Mutating a minibinder against a Tersicoccus antitoxin domain protein

The target is the antitoxin Xre/MbcA/ParS-like toxin-binding domain-containing protein from Tersicoccus.

Target sequence: MTVPAAPDGGATTEAMLAATRRTVDAIEALGAAARALRVPASPELARAVQHTENRWRRLDEEFGLLTAAEAGIRMGSRNDRAARTRVSSARDSLLGVRRGGRNFYPGFQFDDDGRPRPAVVRLLGTARSIDVTDETLALWLVAPAEALHGRRPVDLLDDADDVDRVEQALISRFGVRW

Starting binder sequence: MKLSKEQLKEFAEQIVQIFKAEDKDLGSSDLEIDIDYHSDKEGSVIEGTVKADGETYNFFIEFPN

Predicted starting complex, target first:
Amino acid sequence: MTVPAAPDGGATTEAMLAATRRTVDAIEALGAAARALRVPASPELARAVQHTENRWRRLDEEFGLLTAAEAGIRMGSRNDRAARTRVSSARDSLLGVRRGGRNFYPGFQFDDDGRPRPAVVRLLGTARSIDVTDETLALWLVAPAEALHGRRPVDLLDDADDVDRVEQALISRFGVRW
Amino acid sequence: MKLSKEQLKEFAEQIVQIFKAEDKDLGSSDLEIDIDYHSDKEGSVIEGTVKADGETYNFFIEFPN
Repeated sequence: MTVPAAPDGGATTEAMLAATRRTVDAIEALGAAARALRVPASPELARAVQHTENRWRRLDEEFGLLTAAEAGIRMGSRNDRAARTRVSSARDSLLGVRRGGRNFYPGFQFDDDGRPRPAVVRLLGTARSIDVTDETLALWLVAPAEALHGRRPVDLLDDADDVDRVEQALISRFGVRW
Repeated sequence: MKLSKEQLKEFAEQIVQIFKAEDKDLGSSDLEIDIDYHSDKEGSVIEGTVKADGETYNFFIEFPN
């Protein structure tokens, strides 16, 4: 029995936030966490979640998934607080993915000086204009694409003609509206 | 795994039910789920957002060919 004649107050809200976060974490995590859910994921859904988690792990291993503080420091901020403010202020130009309730910034989007790469900024703008989420874009950029003859978009960002081809491939893959 | 539109819809509904079952225990109506699915020759995707009390959670699930 839950006894508190709790008002519209913090205890219920906090419990709901925790349950929502746990549910998102279970969907993003392997099998054991999913089995803790009141309605467990089917085996097929669990395999898809595992596949997707493996893709995020591979992206992180190759390019890094930087925290807001790490990304901002890479961009030139002196400390964590300034770094997080810089990243928040630059949201229109930064590819950010939300995982486990936190925002991460794939490392491939920064040049050697820590500046957002213009090719990525361009593709981000295009993706957002056709309602492609940042998460979808990030994973697409690092995977071989048939339209690019098995090459990865992320490997084609140094040549302007190649960036044009990548943008066309993005629109062709995701741009159909019904 | 090559999924039909109906199979993708079923998985999307399963995801919705998972979120609703967790929310139902709390007796709250603050949960907002926006979910969509896509399929093409490179694969099938379910993606969306869950909003709870001002927090937004994105999710993305890929079903490989």

All structures and mutational effects here come from computation, and none was measured in an experiment.

The first design carries F63R, and the modelled interface deteriorates sharply. In the starting binder, F63 lies in the C-terminal loop and rests against the target's A48. With arginine there, no reliable binding arrangement is predicted. An alanine offers nothing to a charged group, so the site probably prefers a nonpolar partner. The starting sequence remains the running best.

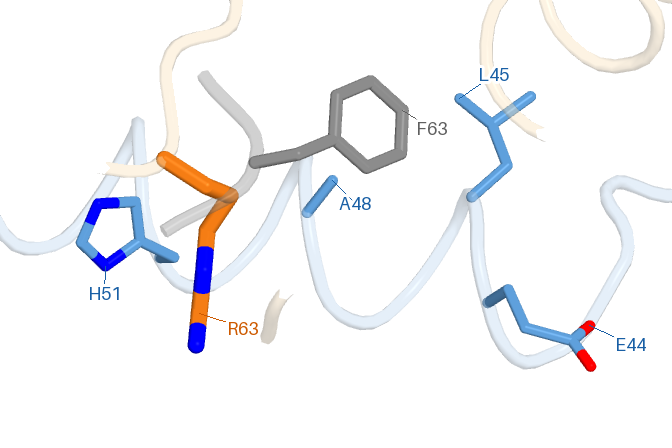
F63R overlaid on the earlier design's pose near target E44, L45, A48 and H51, with the old side chain gray, the new one orange and target residues blue. Throughout, dashed lines are the polar contacts of just the one model drawn; the discussion ignores those that don't recur across predictions.

With E47M, the modelled interaction gets stronger. On the binder's second strand, E47 hydrogen-bonds to target T133 and T136, whereas methionine packs against T136 and F174. A flexible nonpolar chain plausibly suits this aromatic neighbor and avoids the cost of partly burying a charge. Binder D36 also gains a salt bridge to target R177. E47M enters the running best.

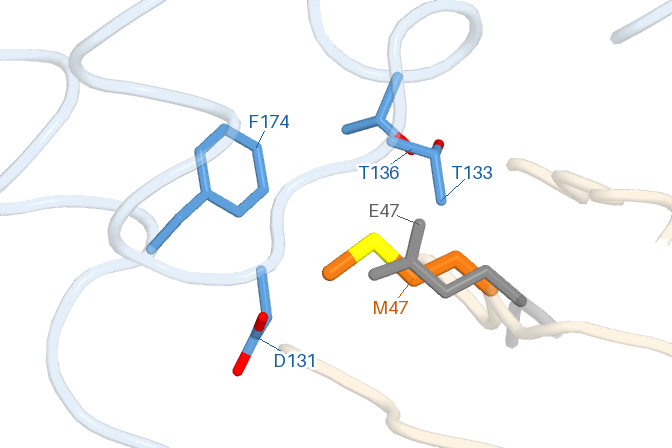
E47M with target D131, T133, T136 and F174.

D25A is computed to be favorable. D25, in the binder's helix, forms a salt bridge with target R38, which alanine only grazes. That loss does not explain the gain, though alanine is generally more comfortable in a helix than aspartate. Elsewhere, binder Y37 and H38 pick up contacts with target W178, and binder M47 with target R177. The mutation is carried forward.

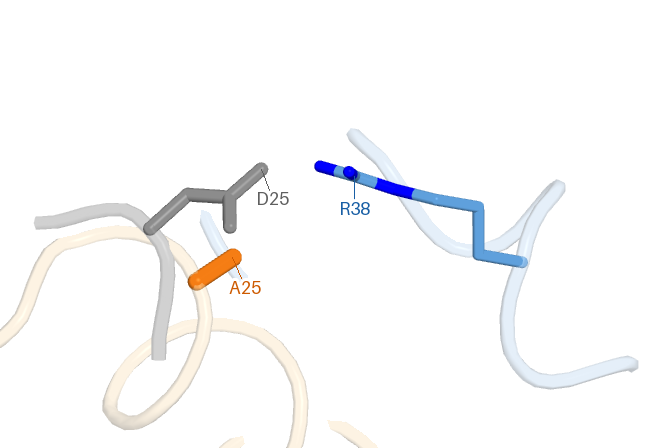
D25A beside target R38, with the old binder overlaid on the new pose.

F11Q weakens the modelled interaction. The helix residue F11 lies against target E44 and L45, and glutamine gives up both for a hydrogen bond to target S42. That bond apparently cannot replace a broad ring covering a leucine and the carbon stem of a glutamate. Binder H38 also loses packing near the target's C-terminus. The running best keeps F11.

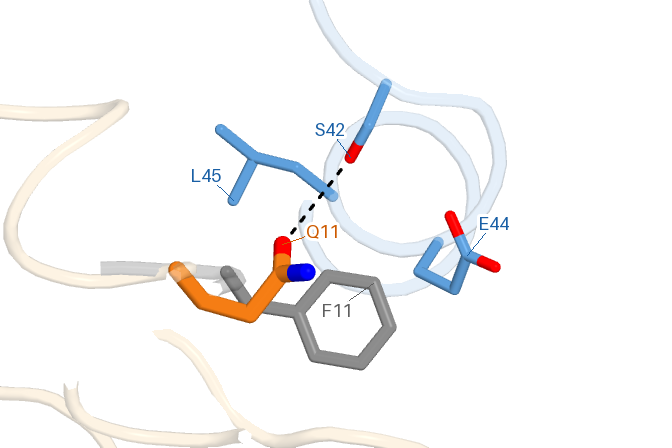
F11Q with target S42, E44 and L45.

The next design combines E42N+P64L, and the modelled interface deteriorates greatly. In a binder loop, E42 touches target A145, E146 and R173 and hydrogen-bonds to the backbone of E146 and A147. Near the binder's end, P64 sits on target A48 and H51. The variant yields no trustworthy complex. Losing either the acid or the rigid proline could be responsible, and neither mutation is retained.

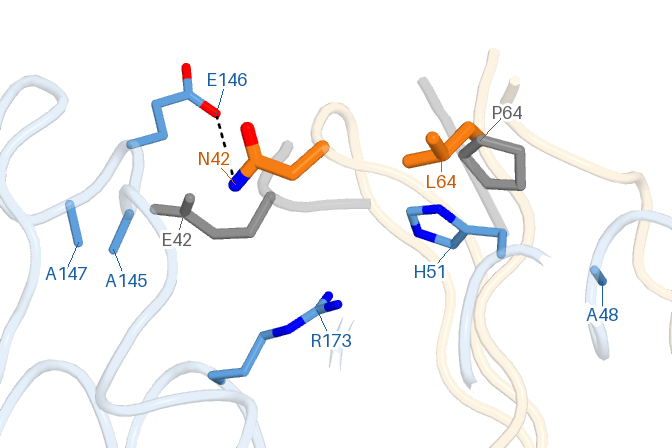
E42N+P64L with target A48, H51, A145, E146, A147 and R173.

F60H is computed to be strongly unfavorable. On the binder's third strand, F60 packs against target T136 and L139. Histidine still touches both and adds a hydrogen bond to T136, while binder E62 loses its bond to target H51. The smaller, polar ring is probably a poor match for the leucine, even with its extra bond. F60 stays.

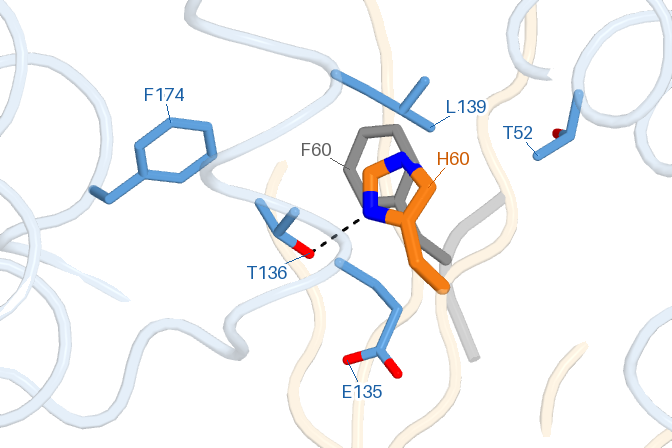
F60H with target T52, E135, T136, L139 and F174.

After L8V, the modelled interaction is much weaker. The helix residue L8 touches target W178, and with valine the complex can no longer be predicted with confidence. Valine is shorter and less suited to a helix, so it may disturb the binder's own packing as well as fall short of the tryptophan. The running best is unchanged.

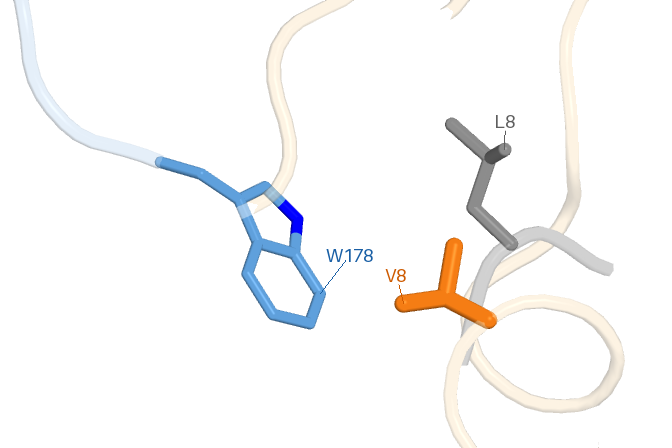
L8V beside target W178.

H38F+E42D improves the modelled interface. H38, on the binder's first strand, hydrogen-bonds to target R173 and packs against F174, R177 and W178. Phenylalanine drops the hydrogen bonds and lies against R173, F174 and W178, a largely aromatic setting that should suit it. At binder position 42, the shorter aspartate keeps the contact with target A145 and the bond to the E146 backbone, without the close approach of like charges between E42 and E146. Either change could account for the gain, and both join the running best.

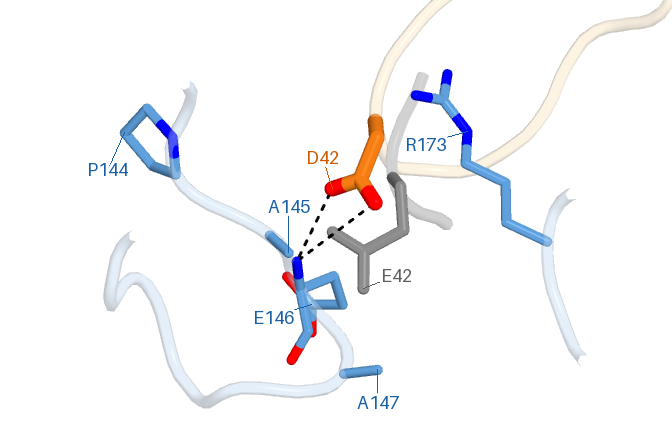
E42D with target P144, A145, E146, A147 and R173.

For D40E, the computed effect is highly unfavorable. D40, on the binder's first strand, forms a salt bridge with target R173. Glutamate has the same charge, yet no dependable binding mode emerges. The extra methylene may misplace the carboxylate or upset the neighboring loop, though no contacts are available to confirm this. D40 is kept.

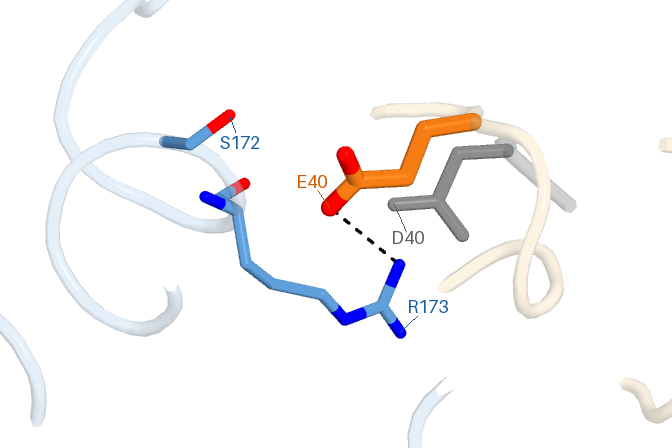
D40E with target S172 and R173.

V45F makes the modelled interaction weaker. V45, on the binder's second strand, hardly reaches target R173. Phenylalanine packs against it, and binder D42 gains a salt bridge to the same arginine, but binder M47 loses target F174. The bulky ring may thus add contact at the expense of a more useful one nearby. The running best retains valine.

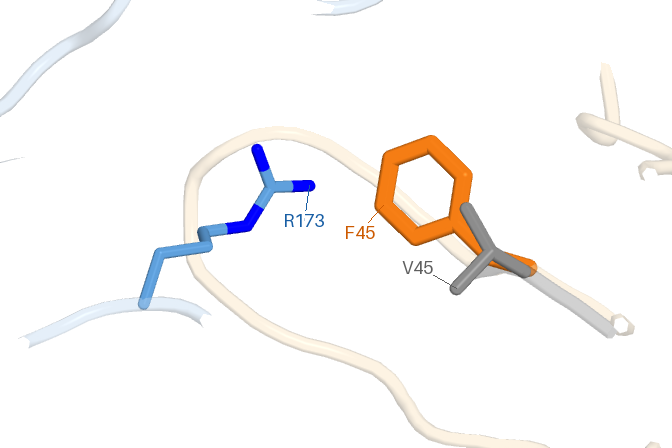
V45F beside target R173.

With I15V+L26E, the modelled interface is essentially unchanged. Both positions are in the binder's helix. Valine touches target L45 just as isoleucine does. L26 has no consistent partner in the running best at this stage, while glutamate reaches target A19 and forms a salt bridge with R22. The two effects may be small or may cancel, and the pair is not adopted.

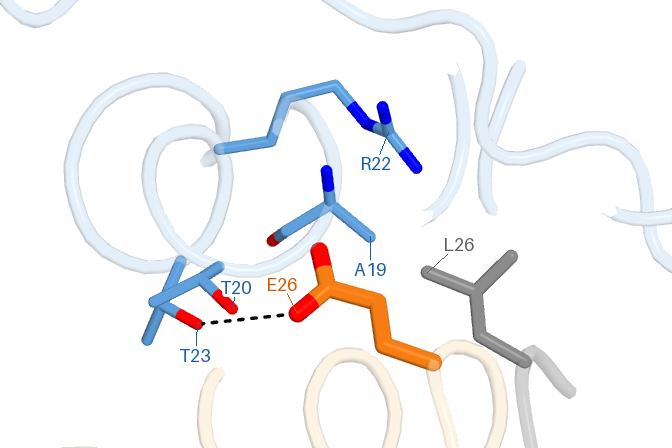
L26E with target A19, T20, R22 and T23.

F11Y is computed to be about neutral. Tyrosine keeps the helix's contact with target E44 and touches S42 in place of L45. Set beside F11Q, this suggests that an aromatic ring is what matters here, and that a hydroxyl is tolerated without helping. Phenylalanine remains in the running best.

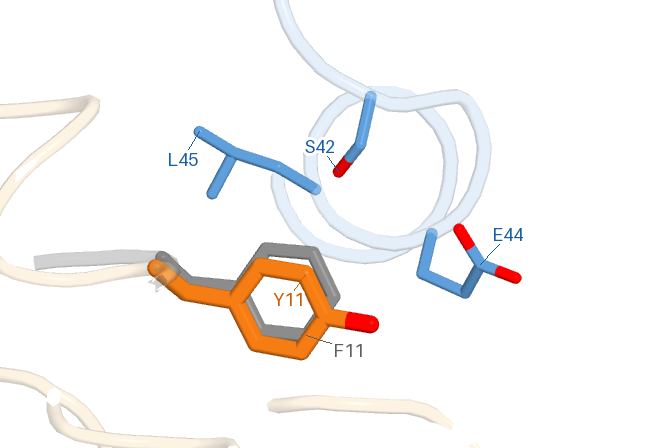
F11Y with target S42, E44 and L45.

I33V leaves the modelled interaction much as it is. Neither side chain at this position on the binder's first strand makes lasting contact with the target, although binder D40 adds packing against target R173. Both residues are branched and suit a strand, which may be why the swap matters little. It is not carried forward.

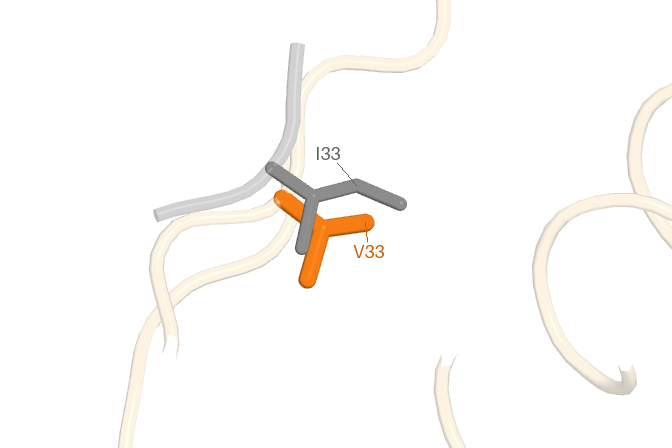
I33V, with no target residue near enough to be drawn.

The modelled interface deteriorates under P64T. Proline in the binder's terminal loop touches target A48 and H51, whereas threonine keeps only H51. The proline ring probably supplies both a compact nonpolar surface and a restrained backbone. This fits the outcome of E42N+P64L, without proving that P64L caused it. P64 stays.

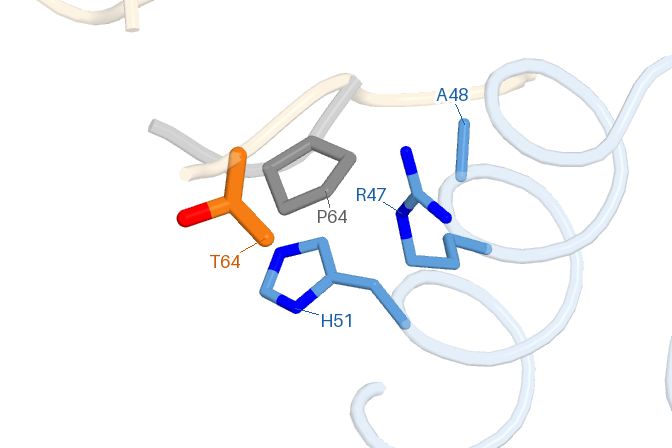
P64T with target R47, A48 and H51.

Q14E strengthens the modelled interaction. The helix residue Q14 hydrogen-bonds to target S42 and packs against S42 and L45. Glutamate preserves all this and adds a bond to the S42 backbone. That serine lies just ahead of a target helix, where a carboxylate is well suited to accept bonds from backbone amide and hydroxyl alike. Further along, binder I18 gains target A41, and binder E22 and A25 engage target R38. Q14E becomes part of the running best.

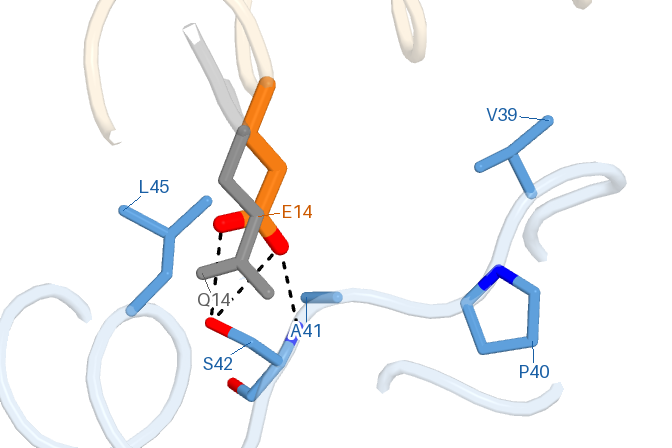
Q14E with target V39, P40, A41, S42 and L45.

Y57R makes little difference to the modelled interface. Y57, on the binder's third strand, rests against target V24 and R98, while arginine only brushes target L30 and G31. Binder E22 and A25 lose their contacts with target R38, and binder L8 gains W178 on the target. The tyrosine's packing seems dispensable, or its loss is offset. The running best keeps Y57.

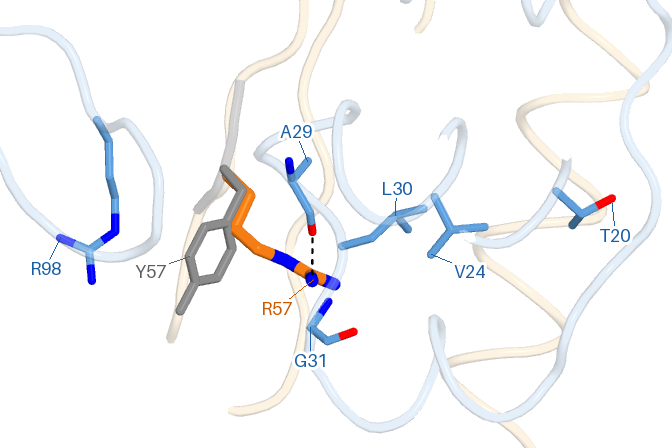
Y57R with target T20, V24, A29, L30, G31 and R98.

F63W is computed to be unfavorable. In the binder's terminal loop, tryptophan retains target A48 and also reaches L45. However, binder E14 loses its packing on target S42, and binder I18 loses target L37 and A41. The larger ring may push the binder's helix away, outweighing new contacts with target W178. As arginine also fares badly, both size and polarity appear to matter here, and F63 is retained.

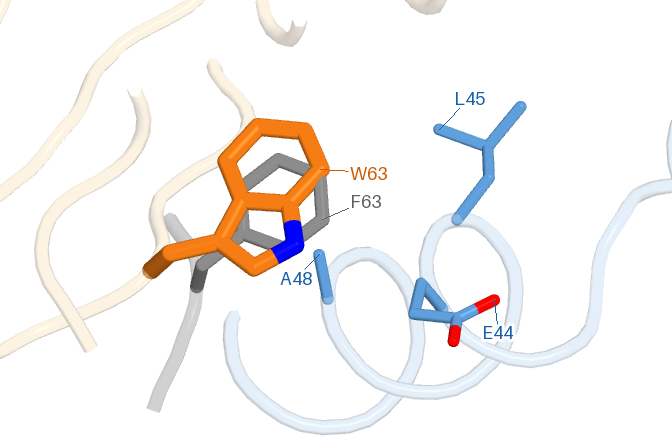
F63W with target E44, L45 and A48.

With L26F, the modelled interaction gets weaker. In the current running best, this helix leucine touches target A19 and R22, and phenylalanine finds only the same partners. Meanwhile binder I18 loses target L37, and binder E22 loses its bond to the target's R38 backbone. The rigid ring may shift the helix for no return, so the mutation is dropped.

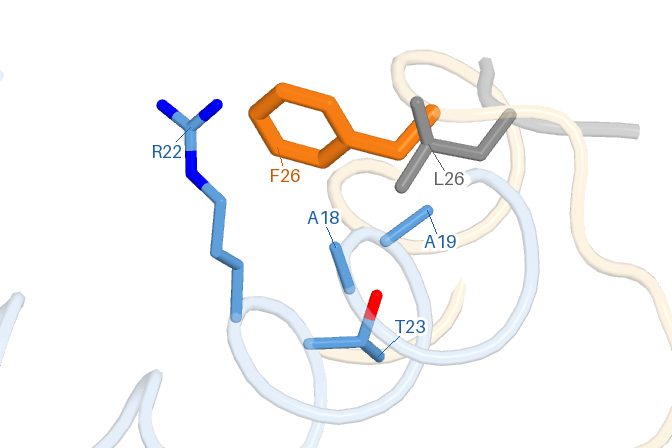
L26F with target A18, A19, R22 and T23.

The best design overall carries Q14E+D25A+H38F+E42D+E47M. Its modelled interface is confidently predicted and greatly improved over that of the starting binder.

Final binder sequence: MKLSKEQLKEFAEEIVQIFKAEDKALGSSDLEIDIDYFSDKDGSVIMGTVKADGETYNFFIEFPN

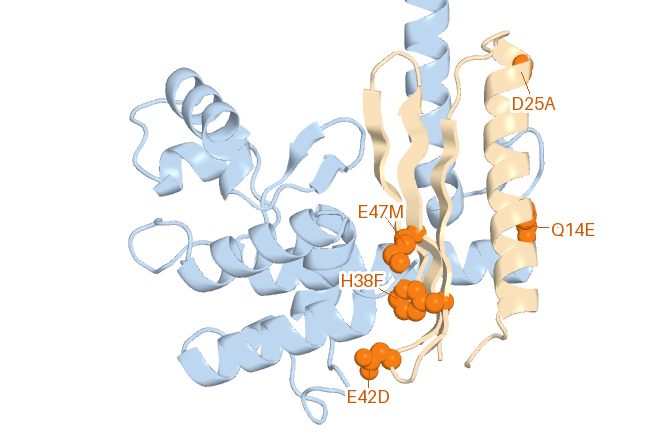
The whole final complex, with the target pale blue, the binder pale orange and the side chains that differ from the start as orange spheres.

Against this target, the predictions favor well-fitted nonpolar side chains supported by precisely placed acids. Around target E44, L45, A48 and H51, the binder does best with an aromatic ring at position 11, phenylalanine at 63 and proline at 64. Target T136 and L139 favor binder F60, and target F174 suits binder M47 and perhaps F38, which was tested only together with D42. Leucine is preferred to valine at binder position 8. Among the acids, binder E14 suits target S42, and binder D40 pairs with target R173. Binder I18, I61 and E62 also line the interface, but their importance is untested.

The predictions argue against replacing the rings at binder positions 11, 60 and 63 with glutamine, histidine and arginine respectively, against lengthening D40, and against extra bulk at 26, 45 or 63. A new hydrogen bond or salt bridge is no guarantee of stronger predicted binding, and the favored changes are those that fit their own site while leaving the binder well seated elsewhere.